Scientist: The target is a DUF1641 domain-containing protein from Enterobacterales: MPAADIDVMWTKLLKEDAGSRKMILEEIHELIRDGEIETAKGMLRTLIKVTCGFPAISNEVGRNSKSIMRMLSPDTDPGVKAFMAVVKAAERQSLKML

The starting antibody Fv, numbered sequentially along each chain, is: VH: DVKLVESGGGLVKPGGSLKLSCAASGFTINSALMSWVRQTPEKRLEWVAIILISGGLQYYSDSVKGRFTISRDNAKNTLYLQMSSLKSEDTAMYYCTRGHPKRPFLTFMGYWGQGTSVTVSS VL: DIQMTQSPASLSASVGETVTITCRASGNIYNYLAWYQQKQGKSPQLLVYNANTLEDGVPSRFSGSGSGTQYSLKINSLQPEDFGSYYCQHQFQPPLTFGGGTKLEIK

Co-folded model of the target and the binder:
């Protein structure tokens, strides 16, 4: 799901409210723990797109942006190490935004 | 136990003002996304406003923007909806809602209060 | 804006029957869908979230399903206490629109 599908309210929520960024990160982790991986991918893709962008994640994890976007697309089955590296990078980037 | 109790509804003339309250217990309102939702006489449900965790950002539906203000008092654990320039189409039952405790970004209306009735009529 | 088209608007059924209520979204909502039950004179109560997850305390005769733009709520072995109105809602992006509702009457 591209960020262009999210209206101004959701963009402002995730860019401008550190409490909401923390809350969505906690929700993503709980979704992963509960095995709801497709939902977690979608929320993670949205968070990245409207906050730090895929280039920032690409730079941190050492994978090109296209590979990261494919990893988070529906019905793909990424390796656990690669997927969790993206999760951790998104968390670090979101916390930098304060 | 989570509890949300709305109050402050009533009958008001067009152009008037009214302030709704939602007393929360069983959780701290600054730890949750809080919303107002209304139900029209035709039984349609409409989202009205949301206040973010930080409390510094609020969002409104287009139909109420500029006329309604959502706010909260963390010390009283109470959410408010200040309504002004009321119109007949604002007639509805107004509900206070709290995001789901486990999945707040999958559903913002996990818990609902009992509602308070607002009628805007000549 | 994503619109929710809910059907049927009203439904009569007997105790013990199975009923299905449907919602169609005008665009993909990626399972960000909730179902609510509203009994006469009461506030809505959450039944299902994330399209198919039952809220705690909801009887297992309720089930949600669907993906993309098409979603359903199924009630197996209808009970007298299931009488009321049902609403779907998406939470994918504002406005957080609701379906028009389904009034379920028990024969």
């Amino acid at each position: 799901m591209p960020a262009a599908d999210i209206d101004v309210m959701w963009t402002k929520l995730l860019k401008e409210d550190a409490g909401s960024r923390k809350m969505i990160l906690e929700e993503i982790h709980e979704l992963i723990r509960d095995g709801e991986i497709e939902t977690a991918k979608g929320m993670l893709r949205t968070l990245i797109k409207v906050t730090c962008g895929f280039p920032a994640i690409s730079n941190e994890v050492g994978r090109n942006s296209k590979s990261i976007m494919r990893m988070l697309s529906p019905d793909t089955d990424p390796g656990v190490k690669a997927f969790m590296a993206v999760v951790k990078a998104a968390e670090r980037q979101s916390l930098k935004m304060l | 136990d989570v509890k949300l109790v709305e109050s402050g509804g009533g009958l008001v003339k067009p152009g008037g003002s009214l302030k709704l309250s939602c007393a929360a217990s069983g959780f701290t309102i600054n730890s949750a996304l809080m919303s107002w939702v209304r139900q029209t006489p035709e039984k349609r449900l409409e989202w009205v406003a949301i206040i973010l965790i930080s409390g510094g950002l609020q969002y409104y539906s287009d139909s109420v923007k500029g006329r309604f203000t959502i706010s909260r008092d963390n010390a009283k654990n109470t959410l408010y909806l200040q309504m002004s320039s009321l119109k007949s189409e604002d007639t509805a039952m107004y509900y206070c809602t709290r995001g789901h405790p486990k999945r707040p970004f999958l559903t913002f209306m996990g818990y609902w209060g009992q509602g308070t009735s607002v009628t805007v009529s000549s | 804006d994503i619109q929710m088209t809910q059907s049927p608007a009203s439904l009569s059924a007997s105790v013990g029957e199975t009923v299905t209520i449907t919602c169609r979204a005008s665009g993909n909502i990626y399972n960000y869908l909730a179902w609510y039950q509203q009994k006469q004179g009461k506030s809505p109560q959450l039944l299902v979230y994330n399209a198919n997850t039952l809220e705690d305390g909801v009887p297992s005769r309720f089930s949600g399903s669907g993906s993309g733009t098409q979603y359903s709520l199924k009630i197996n072995s209808l009970q007298p206490e299931d009488f009321g109105s049902y609403y779907c809602q998406h939470q994918f992006q504002p406005p957080l629109t609701f379906g028009g509702g389904t009034k379920l009457e028990i024969k």

Colleague: All structures and binding outcomes here are computed predictions, not measurements.

Scientist: With H: and L: marking the binder's heavy and light chains, and target residues unprefixed, what does L to Q at position H:106 do?

Colleague: The leucine rests against T39 and M43. Predicted binding is essentially unchanged, so the starting design remains the running best. Glutamine hydrogen-bonds to E27, but lost packing and a lost H:K102 salt bridge to D34 may offset that.

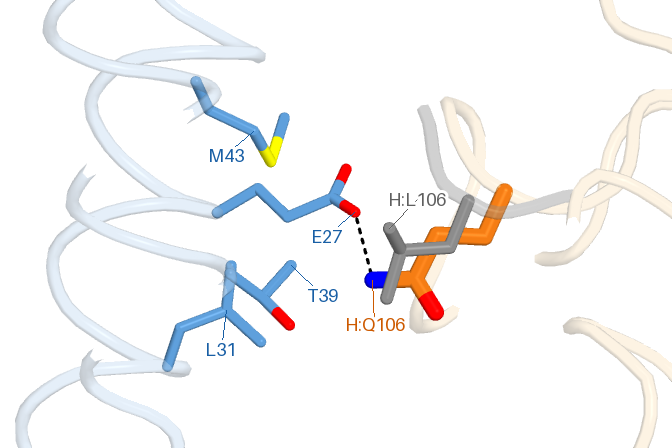
L (gray) to Q (orange) at position H:106, with target E27, L31, T39 and M43 in blue. Throughout, dashed lines are the polar contacts of just the one model drawn; the text counts only contacts that most of the models share.

Scientist: What about R to W at position H:103, with F to M at position H:108?

Colleague: The arginine touches E27 and L31 and salt-bridges D34; the phenylalanine has no consistent contact. Predicted binding is reduced, with no reliable placement. Removing positive charge beside an acidic patch may contribute.

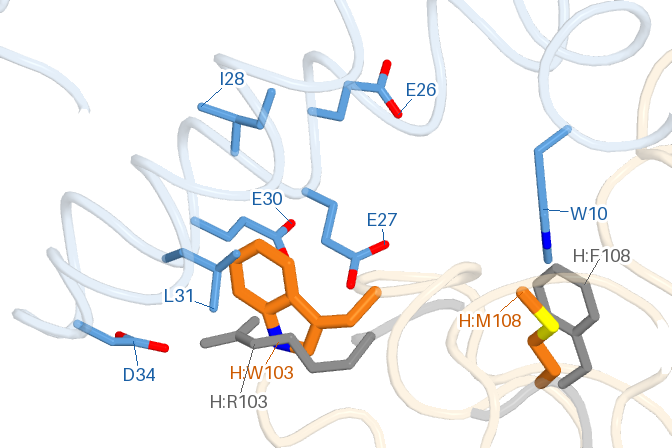
The H:103 and H:108 swaps, overlaid on the earlier pose near target W10, E27 and D34.

Scientist: And L to N at position H:57, with Y to N at position L:32?

Colleague: H:L57 lies against E16, while L:Y32 lacks a steady partner. The pair is predicted to destabilize the complex. The pose is too uncertain to show why.

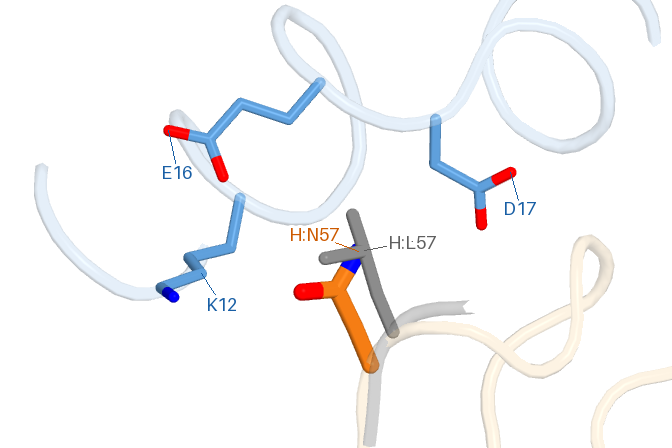
L to N at position H:57, with target K12, E16 and D17.

Scientist: How about L to K at position H:52 and I to L at position H:53?

Colleague: H:L52 contacts L13 and D17, and H:I53 contacts G19 and M23. Predicted binding is greatly reduced, and no dependable pose emerges. Burying lysine's charge against L13 could be costly, though neither swap is tested alone.

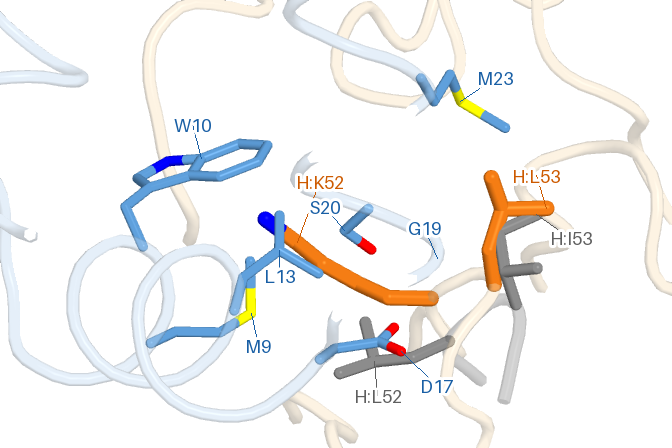
The H:52 and H:53 swaps, overlaid on the earlier pose near target L13, D17 and M23.

Scientist: What does Y to F at position L:30 do?

Colleague: The tyrosine only grazes D5. Predicted binding is about the same, so the swap is dropped. Phenylalanine finds no lasting contact, suggesting that this position contributes little in this pose.

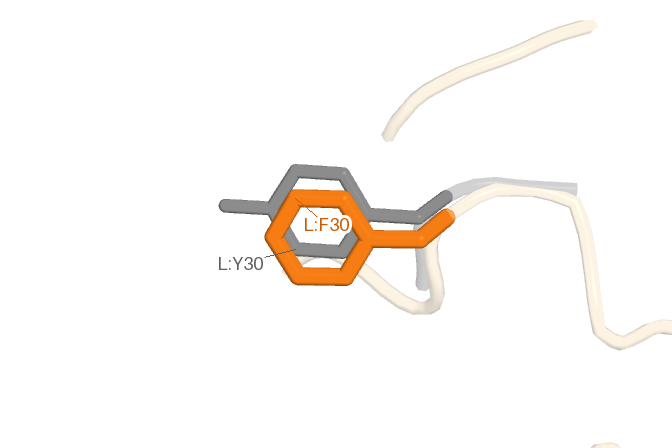
Y to F at position L:30, with no target residue close enough to draw.

Scientist: And Y to E at position L:30?

Colleague: Replacing that same glancing contact with D5 again leaves predicted binding roughly unchanged. Glutamate just brushes I6, probably too peripheral to matter. The starting design is still the running best.

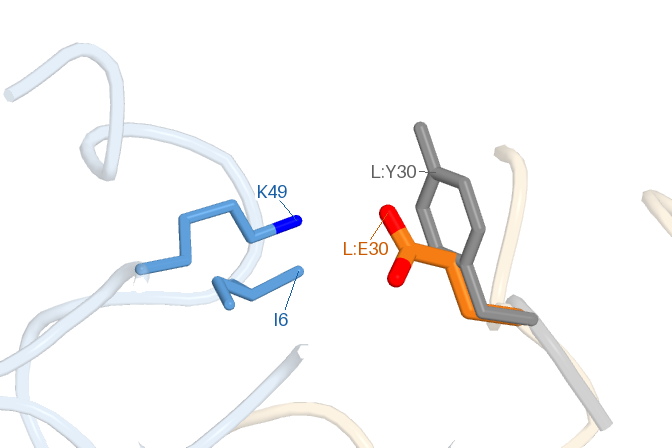
Y to E at position L:30, with target I6 and K49.

Scientist: What of L to F at position H:52, plus P to T at position L:94?

Colleague: The leucine meets L13 and D17, and the proline meets M9. Predicted binding is improved, making this mutant the running best. Phenylalanine keeps L13 and threonine keeps M9, while H:L57 gains L13 and L:F92 gains a backbone hydrogen bond with W10. A larger hydrophobic group and a less constrained loop may both help.

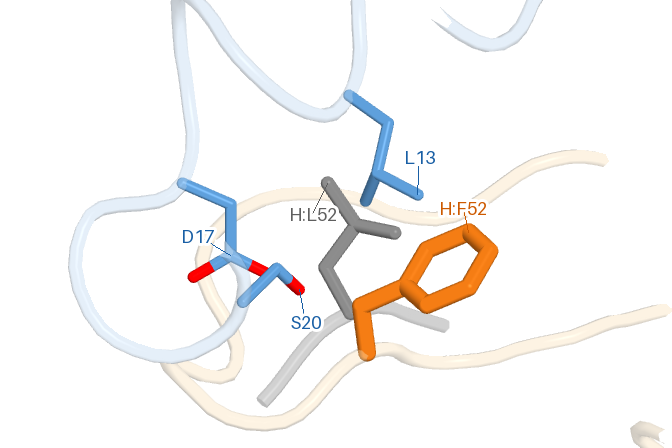
L to F at position H:52, with target L13, D17 and S20.

Scientist: From there, P to K at position H:104 and F to W at position H:105?

Colleague: The proline skims M23 and E27. The phenylalanine nestles among W10, L13, S20, M23, I24 and E27, with a backbone hydrogen bond to E27. These swaps are predicted to destabilize the complex severely. No trustworthy pose results; tryptophan may overfill the pocket, or the loop may need proline's rigidity.

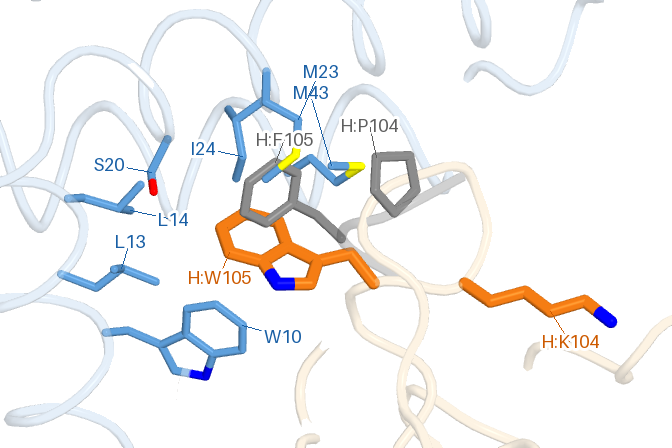
The H:104 and H:105 swaps, with target W10, L13, S20, M23 and I24.

Scientist: What about P to I at position H:104, with T to Y at position L:94?

Colleague: The proline lightly contacts M23 and E27, and the threonine sits against M9. Predicted binding is sharply reduced. Isoleucine packs against M23 and makes a backbone hydrogen bond to E27, but tyrosine scarcely reaches M9, and H:L106 loses M43. Either swap might distort its loop.

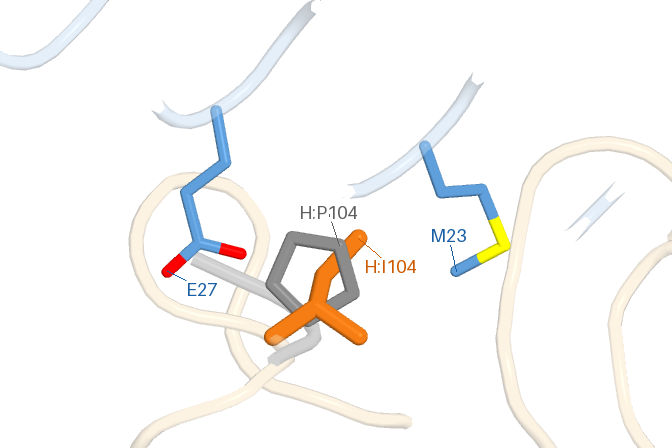
P to I at position H:104, with target M23 and E27.

Scientist: And Q to H at position L:93?

Colleague: The glutamine grazes M9. Predicted binding is effectively unchanged, and the running best stands. Histidine also only grazes M9, so presumably little is gained or lost.

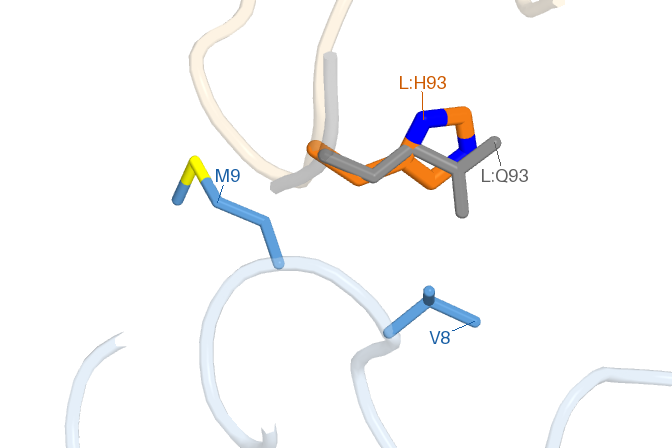
Q to H at position L:93, with target V8 and M9.

Scientist: How do Y to Q at position L:32 and Q to D at position L:91 fare?

Colleague: L:Y32 now leans on W10, and L:Q91 brushes M9 and W10. The mutant is predicted to destabilize the complex strongly. Its placement is uncertain, but losing a ring and adding charge beside these hydrophobic residues is plausibly unfavorable.

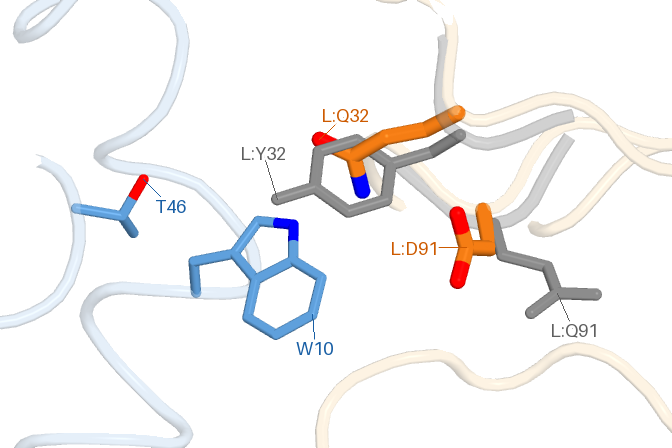
The L:32 and L:91 swaps, overlaid on the earlier pose near target W10 and T46.

Scientist: What about F to Y at position H:105, with N to L at position L:50?

Colleague: The phenylalanine fills the pocket of W10, L13, S20, M23, I24 and E27; the asparagine just reaches T39. The pair is predicted to stabilize the complex and becomes the running best. Tyrosine retains L13, S20, M23 and I24 and hydrogen-bonds to S20, while leucine skims L31 and T39. H:R103 trades packing against E27 for a salt bridge, and L:Y32 leaves W10. A hydroxyl may suit the pocket's polar serine, though the swaps' effects cannot be separated.

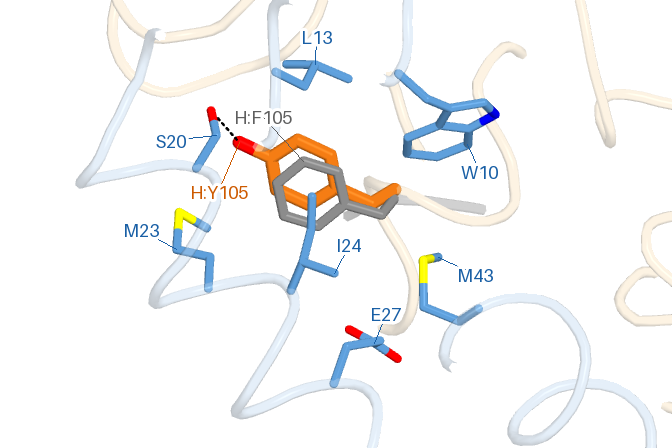
F to Y at position H:105, with target L13, S20, M23 and I24.

Scientist: Then Y to L at position L:32?

Colleague: That tyrosine now contacts T39, G42 and M43, hydrogen-bonding to the M43 backbone. Predicted binding is improved, and the swap is carried forward. Leucine keeps only T39, but L:Y30 gains a backbone hydrogen bond there, and H:R103 shifts its packing from L31 to E27. The smaller hydrophobic side chain may let the light-chain loop settle closer.

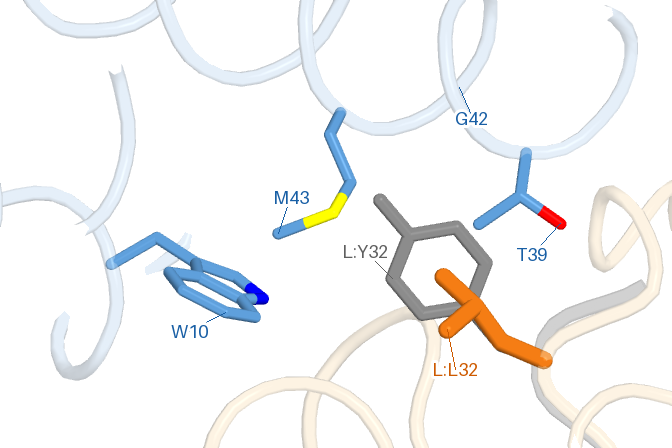
Y to L at position L:32, with target W10, T39, G42 and M43.

Scientist: What about Y to F at position L:30, now with T to N at position L:53?

Colleague: L:Y30 now lies against E38, K41, G42, R45 and P74, with its backbone bond to T39 and a hydrogen bond to the L72 backbone. L:T53 hardly reaches E36. Predicted binding is improved, giving a new running best. Phenylalanine gives up E38 and L72, keeps the rest and adds S73. Asparagine hydrogen-bonds to E36, while H:R103 lets go of E27. The gain could come from the ring's fit, the new hydrogen bond, or both.

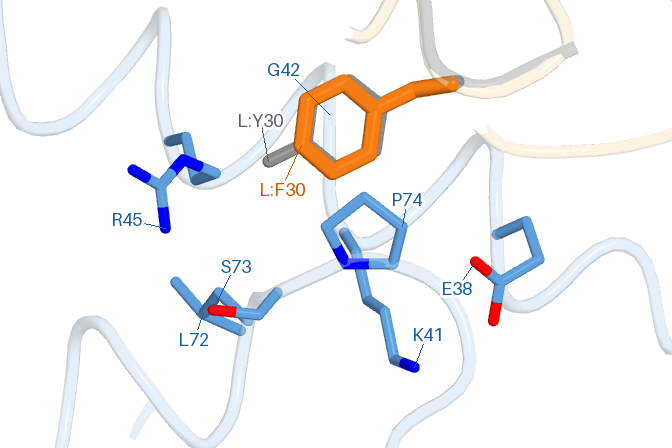
Y to F at position L:30, with target K41, G42, R45, S73 and P74.

Scientist: And Y to I at position H:105, with F to Y at position L:30?

Colleague: H:Y105 contacts L13, S20, M23, I24 and E27 and hydrogen-bonds to S20; L:F30 covers K41, G42, R45, S73 and P74. Predicted binding is reduced. L:Y30 recovers its former contacts, but isoleucine reaches only M23 and I24. An underfilled pocket may outweigh gains elsewhere, including the restored salt bridge between H:R103 and E27.

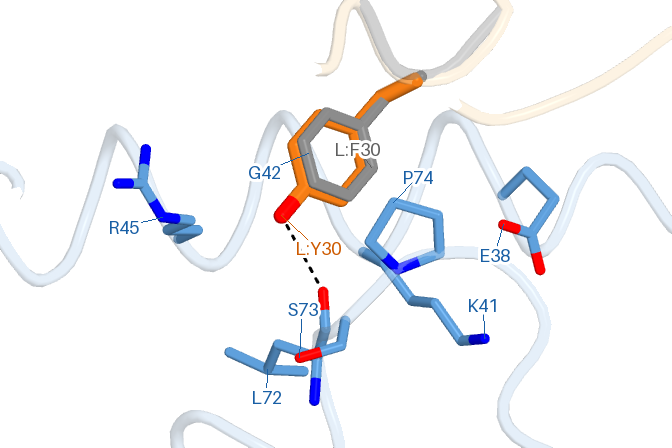
F to Y at position L:30, with target E38, R45, L72 and P74.

Scientist: What of S to R at position H:54, with Q to Y at position L:91?

Colleague: The serine brushes D17, and the glutamine brushes W10. This mutant is predicted to destabilize the complex and is set aside. Arginine merely grazes G19, and tyrosine has no consistent partner. Despite some new contacts elsewhere, H:Y105 loses its S20 hydrogen bond and H:L106 loses E27 and L31, suggesting that added bulk displaces their loop.

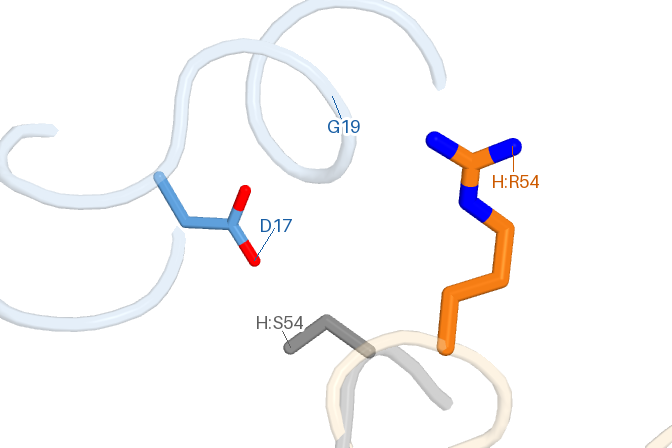
S to R at position H:54, with target D17 and G19.

Scientist: Which design is best overall?

Colleague: The one carrying H:F52, H:Y105, L:F30, L:L32, L:L50, L:N53 and L:T94, whose predicted binding is greatly improved over the start, with a confidently modelled interface: VH: DVKLVESGGGLVKPGGSLKLSCAASGFTINSALMSWVRQTPEKRLEWVAIIFISGGLQYYSDSVKGRFTISRDNAKNTLYLQMSSLKSEDTAMYYCTRGHPKRPYLTFMGYWGQGTSVTVSS VL: DIQMTQSPASLSASVGETVTITCRASGNIFNLLAWYQQKQGKSPQLLVYLANNLEDGVPSRFSGSGSGTQYSLKINSLQPEDFGSYYCQHQFQTPLTFGGGTKLEIK

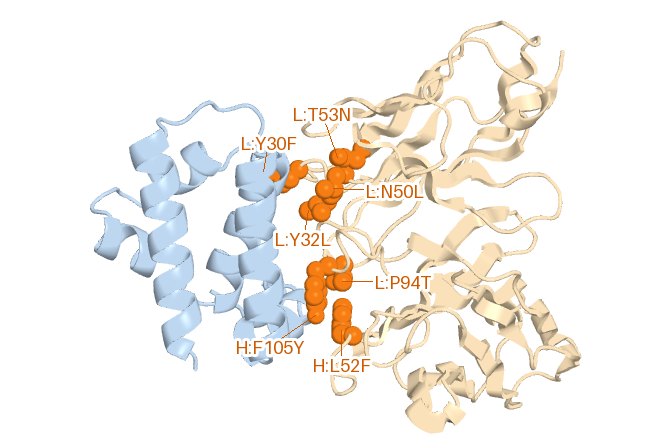
The final complex, with the target pale blue, the binder pale orange and changed side chains as orange spheres.

Scientist: So what does this target want from a binder?

Colleague: The predictions favor tyrosine at H:105, filling the pocket around L13, M23 and I24 while bonding to S20. Around it, they favor hydrophobic H:F52 and H:L57 against L13, H:L106 against L31 and M43, and positive H:R103 beside E30 and D34. On the light chain, they favor aromatic L:F30 near R45 and P74, leucine over tyrosine at L:32, and small hydrogen-bonding residues, L:N53 for E36 and L:T94 for D7.

They disfavor replacing H:P104, tryptophan or isoleucine at H:105, charge at H:52 or L:91, and tyrosine at L:91 or L:94. Those warnings all come from paired swaps, so each is tentative.